Mutating a minibinder against a bacterial cytoplasmic protein

The target is a bacterial cytoplasmic protein, or possibly one domain of it.

Target sequence: MVIGACKIVLRIPDSQSLKSKRYIVRKIKDRVRHRFNVSISEVDDQDLWQVTSIGFATVSNDRKIVQSTLDQVVNMVEDMGVGELLDYTIEIL

Starting binder: GGDDEDAIFRFARILQDFLDKKDIKGAEDFFEEFLDYYAKDDDDDDDEDFIIIFYEQFLKAAS

A model of the two together, with the target as the first chain:
């Protein structure tokens, strides 16, 4: 069994409050969990209006599935167009 | 600490070490201690969701 984890950092320029950021983060989490079997949450920057750090992880017996899943989640978040992807880090253990 | 590795990657690496040793009981004890530590926070937002969801994925994968 292999664990893969990813952290993405998004800038959300249209967000004007913590409430509006949390709504956008909720939309990201719901969209991702609907499509992918991953654990996902905001893992840093919870007090910032226009920046969120989102972490997600998955486990599988196939390292290629782990890599593909994490890559697809990043692509989905980018395709949602809700923010600017500033950085991301993938670690397959 | 300012240079500490992100908690998500540290958490994932600790679990991977348990999986490599095939120490499923140790991984379960770690999850329970980690959840108990976070449940003492006044704010129970997204961090608890991540841990709980991943614990469920871990149990499913181990079964």
């Amino acid at each position: 069994m292999v664990i893969g984890a990813c952290k993405i950092v998004l800038r959300i320029p249209d967000s004007q409050s913590l409430k509006s950021k949390r709504y956008i983060v909720r939309k990201i989490k719901d969209r991702v969990r609907h499509r992918f079997n991953v654990s996902i949450s905001e893992v840093d920057d919870q007090d910032l209006w226009q920046v969120t750090s989102i972490g997600f992880a998955t486990v599988s017996n196939d390292r290629k599935i782990v890599q593909s899943t994490l890559d697809q989640v990043v692509n989905m978040v980018e395709d949602m167009g809700v923010g600017e992807l500033l950085d991301y880090t993938i670690e397959i253990l | 600490g300012g240079d500490d590795e992100d908690a998500i990657f540290r958490f994932a690496r600790i679990l991977q070490d348990f999986l490599d040793k095939k120490d499923i009981k140790g991984a379960e004890d770690f999850f329970e201690e980690f959840l108990d530590y976070y449940a003492k926070d006044d704010d129970d937002d997204d961090d608890e969701d991540f841990i709980i969801i991943f614990y469920e994925q871990f149990l499913k994968a181990a079964s």

Every structure and binding outcome here is computed, and none has been measured.

If the binder is given A61E, it is predicted to bind the target about as well as before. Ala61, on the binder's third helix, rests against the target's Val59. Glutamate keeps that contact and also reaches the target's Met1, but with no clear benefit, so the starting design remains the baseline.

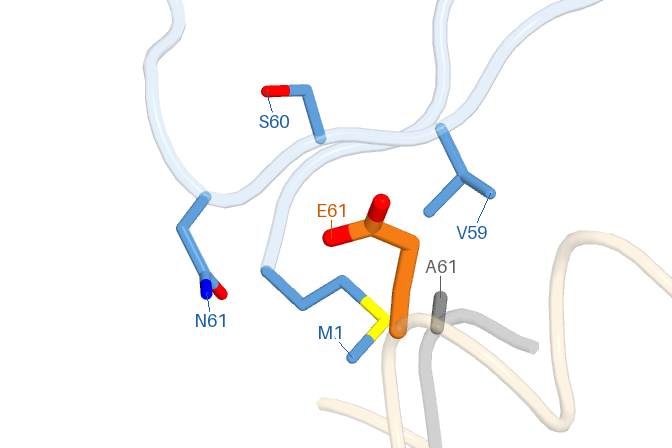
A61E near the target's Met1 and Val59, with the old side chain in gray, the new one in orange and target residues in blue. Dashes in these pictures mark polar contacts in a single prediction; the description keeps to bonds found in a majority of the models.

Carrying F50Q, the binder is predicted to attach much less firmly. Phe50, also on the third helix, lies across the target's strand residues Ser39, Ile40, Ser41 and Ala57. With glutamine there, the binder has no reliable placement. A flexible, polar side chain is probably a poor substitute for a broad, nonpolar ring.

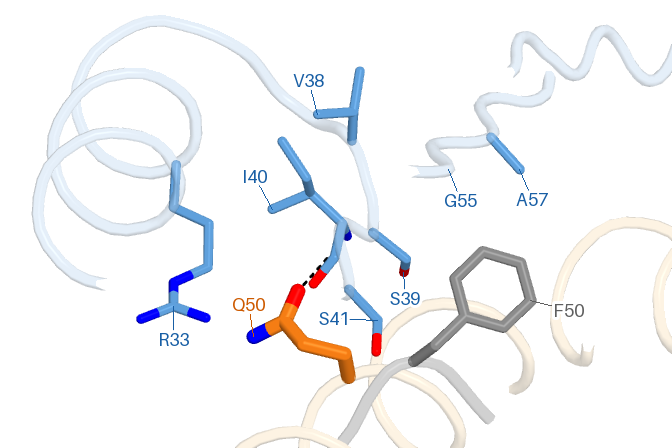
F50Q beside the target's Ser39, Ile40, Ser41 and Ala57.

Within the binder, the Q16W change sharply decreases predicted affinity. Gln16, on the first helix, hydrogen bonds to the backbone of the target's Met1 and Ile3 and leans on its Leu93. The tryptophan variant yields no trustworthy complex. A glutamine amide can both donate and accept hydrogen bonds, a pairing that the bulky indole cannot reproduce.

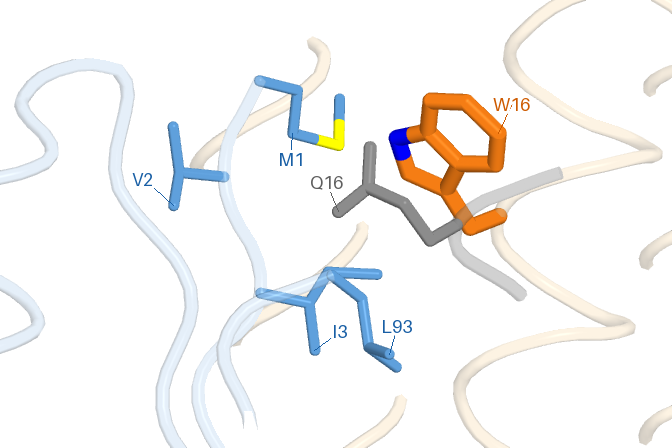
Q16W with the target's Met1, Val2, Ile3 and Leu93.

The binder is next changed by F50N, and the predicted result is severe impairment. Asparagine is even shorter than glutamine, and again the binding geometry becomes uncertain. Both results suggest that the target's surface around Ile40 and Ala57 needs a large hydrophobic cover.

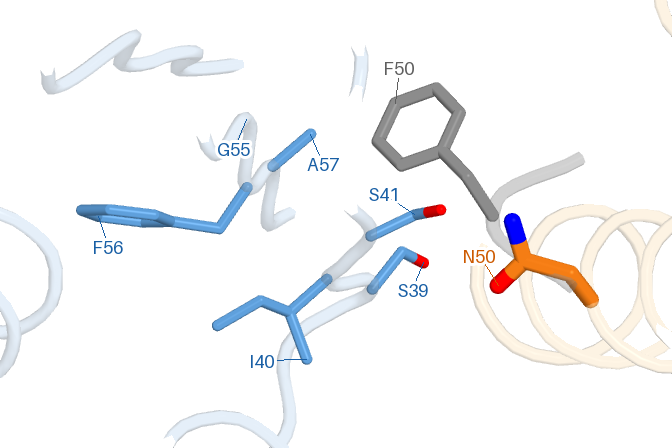
F50N, laid onto the earlier design's pose, near the target's Ser39 to Ser41 and Gly55 to Ala57.

The modelled grip of the F9M variant loosens dramatically. Phe9, on the binder's first helix, touches the target's Ala5, Cys6, Lys7, Thr89 and Glu91. Methionine is hydrophobic too, yet this variant finds no convincing position. The flat, rigid shape of the ring may matter as much as its greasiness.

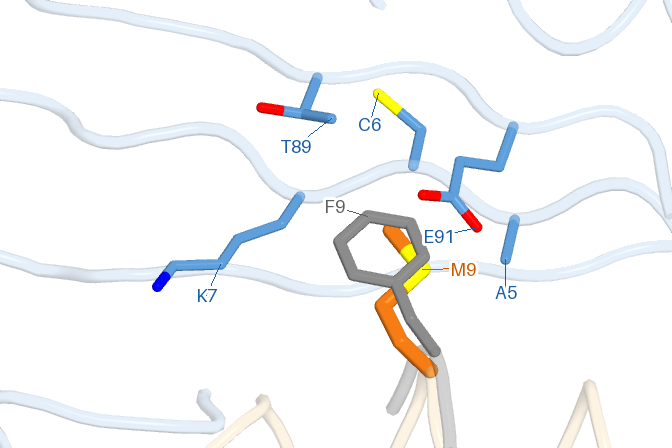
F9M among the target's Ala5, Cys6, Lys7, Thr89 and Glu91.

If the binder is given F54A, it is expected to bind far worse. Phe54 sits one helical turn from Phe50 and spans the target's Ile3, Ser39, Ala57 and Thr58. A methyl group would leave most of that space empty, which may be why the alanine variant cannot be placed with confidence.

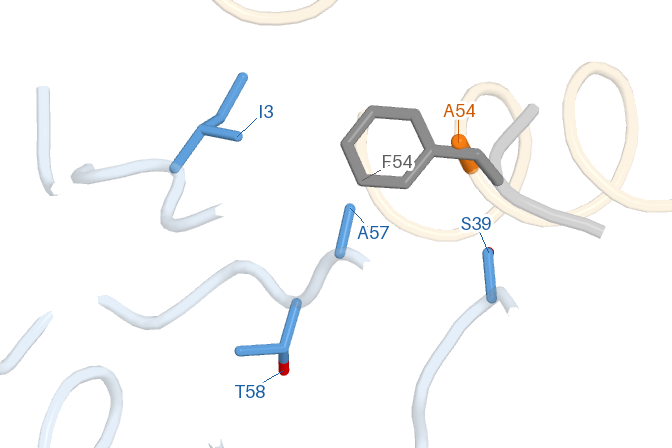
F54A facing the target's Ile3, Ser39, Ala57 and Thr58.

Carrying D47A, the binder is expected to attach more firmly. Asp47, on the third helix, only grazes the target's Ser41 and Glu42. Alanine makes no lasting contact, and the binder's Phe54 even loses touch with the target's Thr58, so added packing does not explain the gain. Removing a negative charge near Glu42 may ease repulsion, and alanine also favors a helix more than aspartate does. D47A enters the baseline.

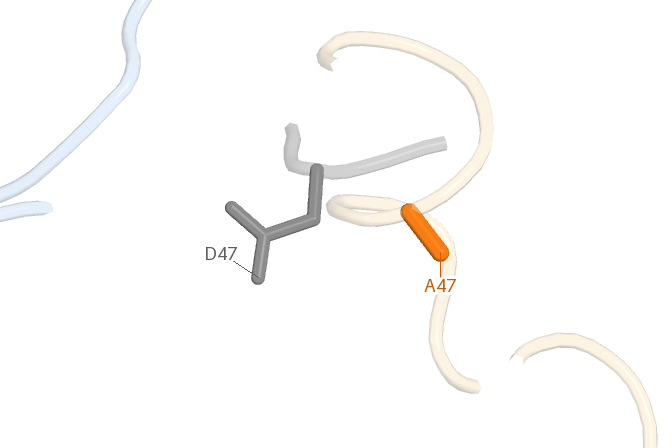
D47A, with the old binder laid onto the new pose and no target residue near enough to draw.

In this baseline, the Q16V change greatly decreases computed affinity and leaves the binder without a dependable fit. Valine's side chain cannot hydrogen bond to the backbone of the target's Met1 and Ile3. With both a large and a small hydrophobic replacement faring badly, glutamine's polar tip looks like the important feature.

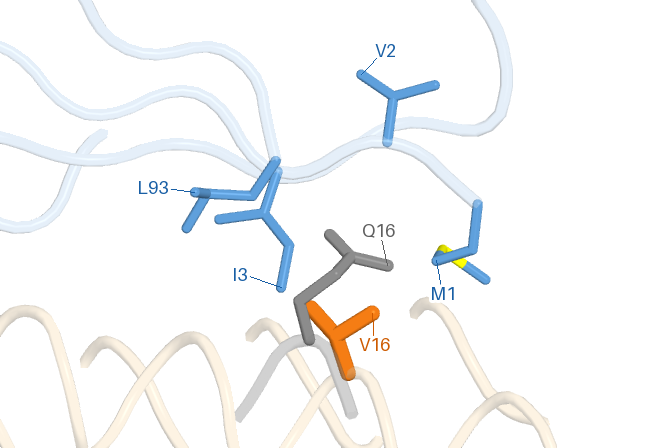
Q16V next to the target's Met1, Val2, Ile3 and Leu93.

The next mutation is Q57Y, and the prediction is a large loss of binding. The binder's Gln57, on the third helix, lies against the target's loop residues Asn37 and Val38, and in the starting design it also formed hydrogen bonds there. With tyrosine, the complex is poorly defined. The stiff ring may not fit where a slender amide does.

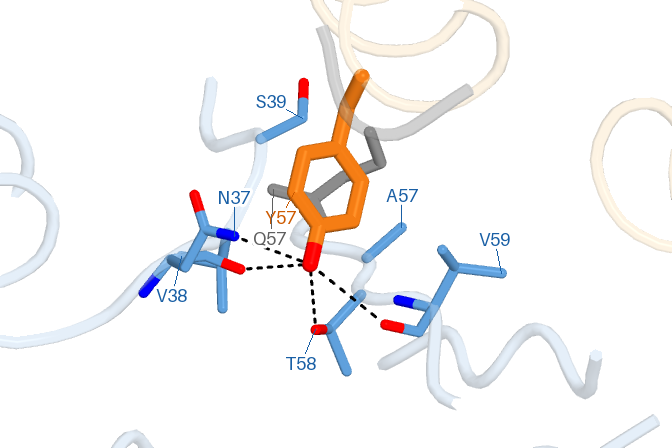
Q57Y near the target's Asn37, Val38 and Ser39.

The predicted grip of the I53Y variant neither tightens nor loosens appreciably. Ile53, on the third helix, contacts the target's Ser39 and hydrogen bonds to it through its own backbone. Tyrosine keeps the packing without that bond, while the binder's Phe54 regains the target's Thr58. There seems to be room for a ring but little reward, and the baseline keeps isoleucine.

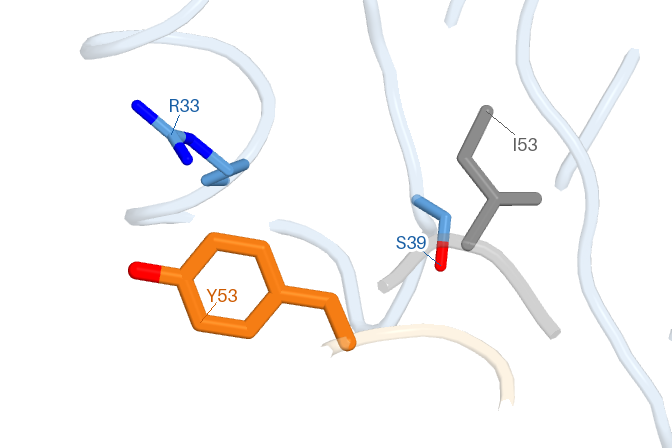
I53Y by the target's Arg33 and Ser39, with the old binder laid onto the new pose.

Given L19F, the binder is predicted to bind worse. Leu19, on the first helix, touches the target's Ile3. The phenylalanine variant does not settle into a clear binding arrangement, perhaps because the larger ring crowds this part of the interface.

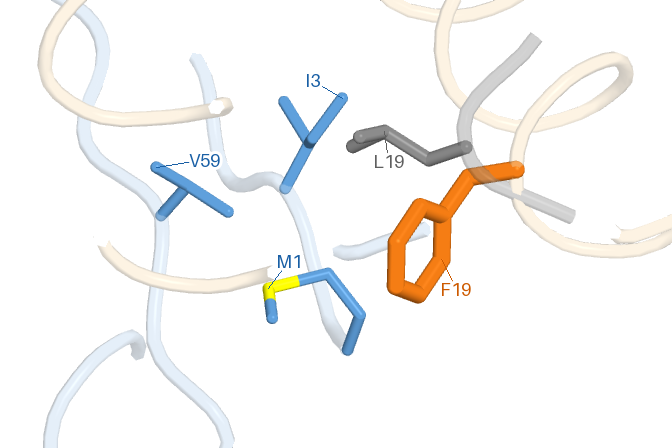
L19F with the target's Met1, Ile3 and Val59.

Carrying L19A, the binder should attach more firmly, according to the prediction. Alanine touches the target's Met1 in place of Ile3. Farther away, the binder's Asp46 gains contact with the target's Ser41 and a hydrogen bond to the backbone of Glu42, and the binder's Phe54 picks up the target's Thr58. Together with L19F, this suggests that less bulk here lets the helices seat better. L19A joins D47A in the baseline.

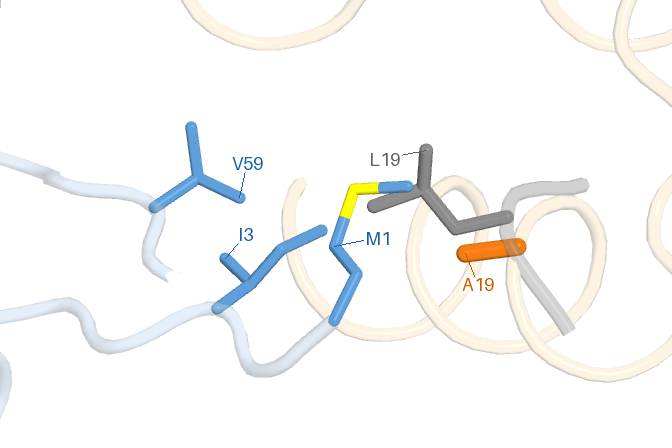
L19A with the target's Met1, Ile3 and Val59.

The F54I change steeply decreases the binder's predicted affinity. In this baseline Phe54 covers the target's Ile3, Ser39, Ala57, Thr58 and Val59, and its backbone hydrogen bonds to Ser39. Isoleucine, like alanine, gives no credible docking. Hydrophobic character alone seems insufficient without the reach of the ring.

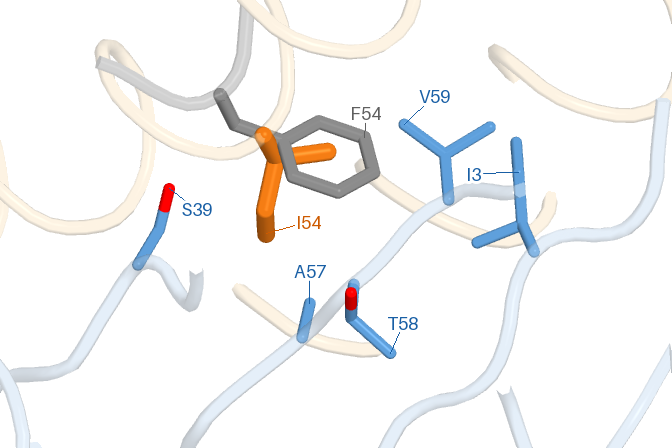
F54I, laid onto the earlier design's pose, near the target's Ile3, Ser39 and Ala57 to Val59.

The binder is then changed by F58A, and what follows in the model is major impairment. Phe58, another turn along the third helix, sits against the target's Met1 and Ile3. With alanine, the binder's position becomes doubtful, plausibly because these hydrophobic side chains lose their cover.

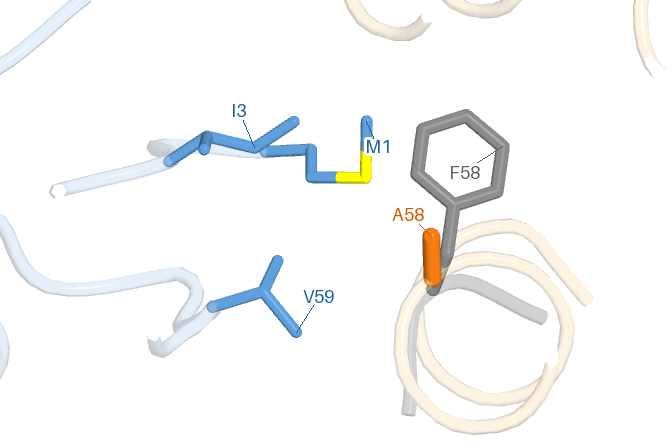
F58A opposite the target's Met1, Ile3 and Val59.

The computed grip of the A61K variant loosens greatly. The binder's Ala61 now touches both Met1 and Val59 of the target, and lysine there leaves no well-supported complex. Glutamate was tolerated in the starting design, so simply being charged is unlikely to be the problem. Lysine's length or positive sign could matter, but the contacts do not settle it.

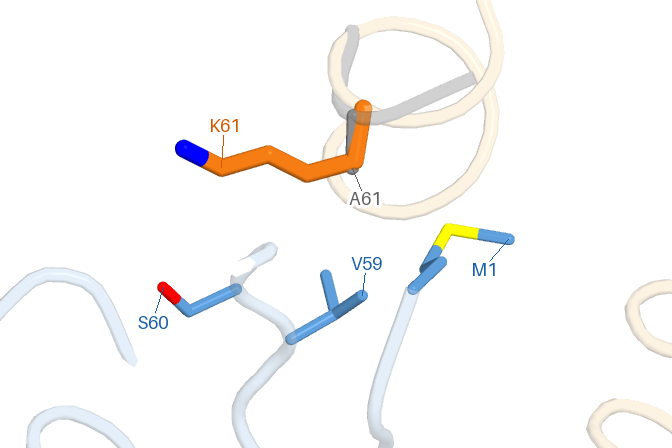
A61K close to the target's Met1, Val59 and Ser60.

If the binder is given F58L, it is expected to bind much worse. Leucine preserves more hydrophobic bulk than alanine, yet its placement is also unreliable. As at position 54, the target's Met1 and Ile3 appear to need a full aromatic ring against them.

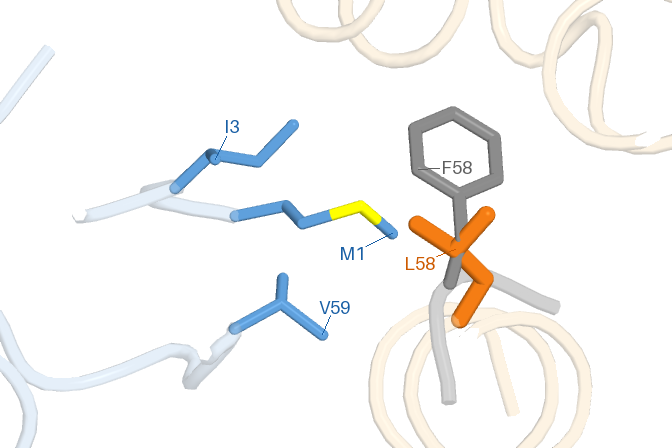
F58L opposite the target's Met1, Ile3 and Val59.

Carrying A12L, the binder is predicted to attach more firmly. Ala12, on the first helix, scarcely reaches the target's Ile3, Ala5 and Leu93. Leucine packs against the target's Ile3 and Ala57, apparently filling a hydrophobic gap. The start of the helix also trades contacts. The binder's Gly2 forms a backbone hydrogen bond to the target's Asp44, and its Asp4 meets the target's Val43 and hydrogen bonds to Gln46. Meanwhile, the binder's Asp6 loses its salt bridge to the target's Lys7, and its Ile8 leaves the target's Ala5 and Gly55. A12L is added to the baseline.

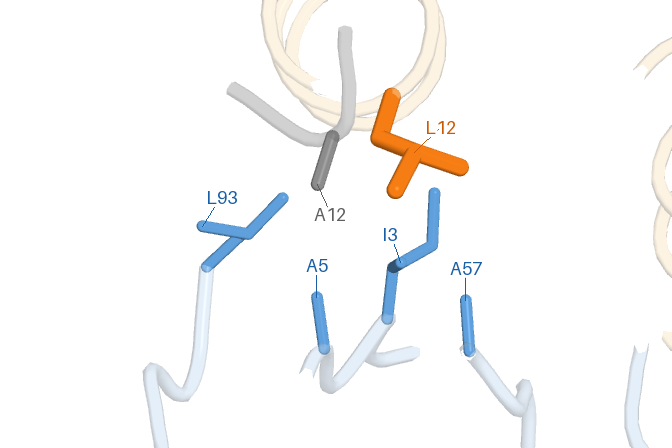
A12L among the target's Ile3, Ala5, Ala57 and Leu93.

Within the binder, the R13E change does little to alter predicted affinity. Arg13, on the first helix, forms a salt bridge with the target's Glu91 and rests on its Leu93. Glutamate loses the bridge and only brushes Leu93, while the binder's Phe9 shifts from the target's Ala5 to Glu91 and Leu93. Either the bridge is worth little or this repacking offsets its loss. The baseline keeps arginine.

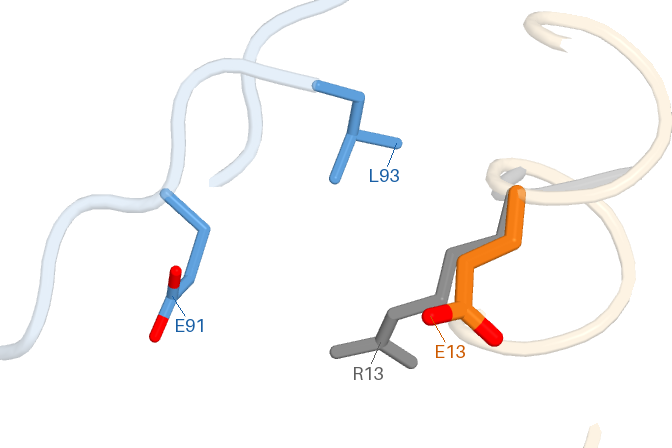
R13E beside the target's Glu91 and Leu93.

The binder is changed by A61V, and the expected result is essentially no net effect on binding. Valine keeps the target's Met1 and Val59 and adds its Ser60. Met1 also gains the binder's Ala19 as a neighbor while losing its Ala62. As with glutamate, extra contact at this end of the helix seems to buy little, and alanine stays.

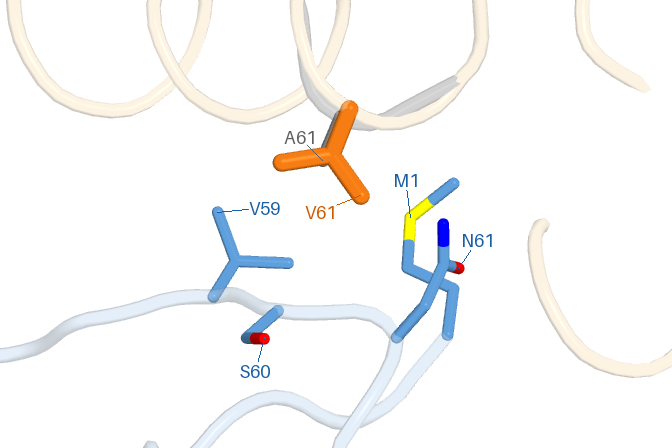
A61V near the target's Met1, Val59, Ser60 and Asn61.

The best design overall is A12L/L19A/D47A, which has a confidently modelled interface and is predicted to bind far better than the starting binder.

Final binder: GGDDEDAIFRFLRILQDFADKKDIKGAEDFFEEFLDYYAKDDDDDDAEDFIIIFYEQFLKAAS

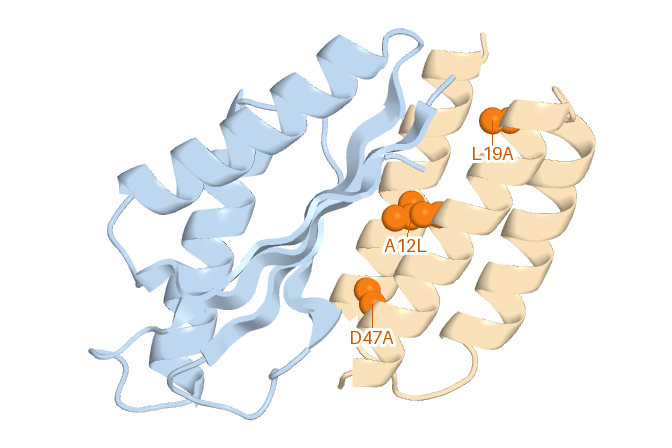
The final complex, with the target in pale blue, the binder in pale orange and side chains that differ from the start as orange spheres.

For this target, the predictions favor a row of aromatic rings laid across its strands. On the binder's third helix, Phe50 covers the target's Ser39 to Ser41 and Ala57, Phe54 bridges Ile3, Ser39 and Ala57 to Val59, and Phe58 covers Met1 and Ile3. On the first helix, they favor a mid-sized hydrophobic residue such as leucine at position 12, and phenylalanine over methionine at position 9, though that comparison was made only in the starting design.

Around this core, they favor glutamine at binder position 16, to hydrogen bond with the target's backbone, and at position 57, beside the target's Asn37 and Val38. Small, neutral alanine suits positions 19 and 47. The binder's Glu5 and Asp46 form salt bridges with the target's Lys7 and Lys29, respectively, but neither was mutated, so their value is untested. Binder positions 13, 53 and 61 allow some variation.

The changes to avoid, going by the predictions, are smaller or polar replacements for the interface phenylalanines, hydrophobic residues at position 16, rings at 19 or 57, and lysine at 61.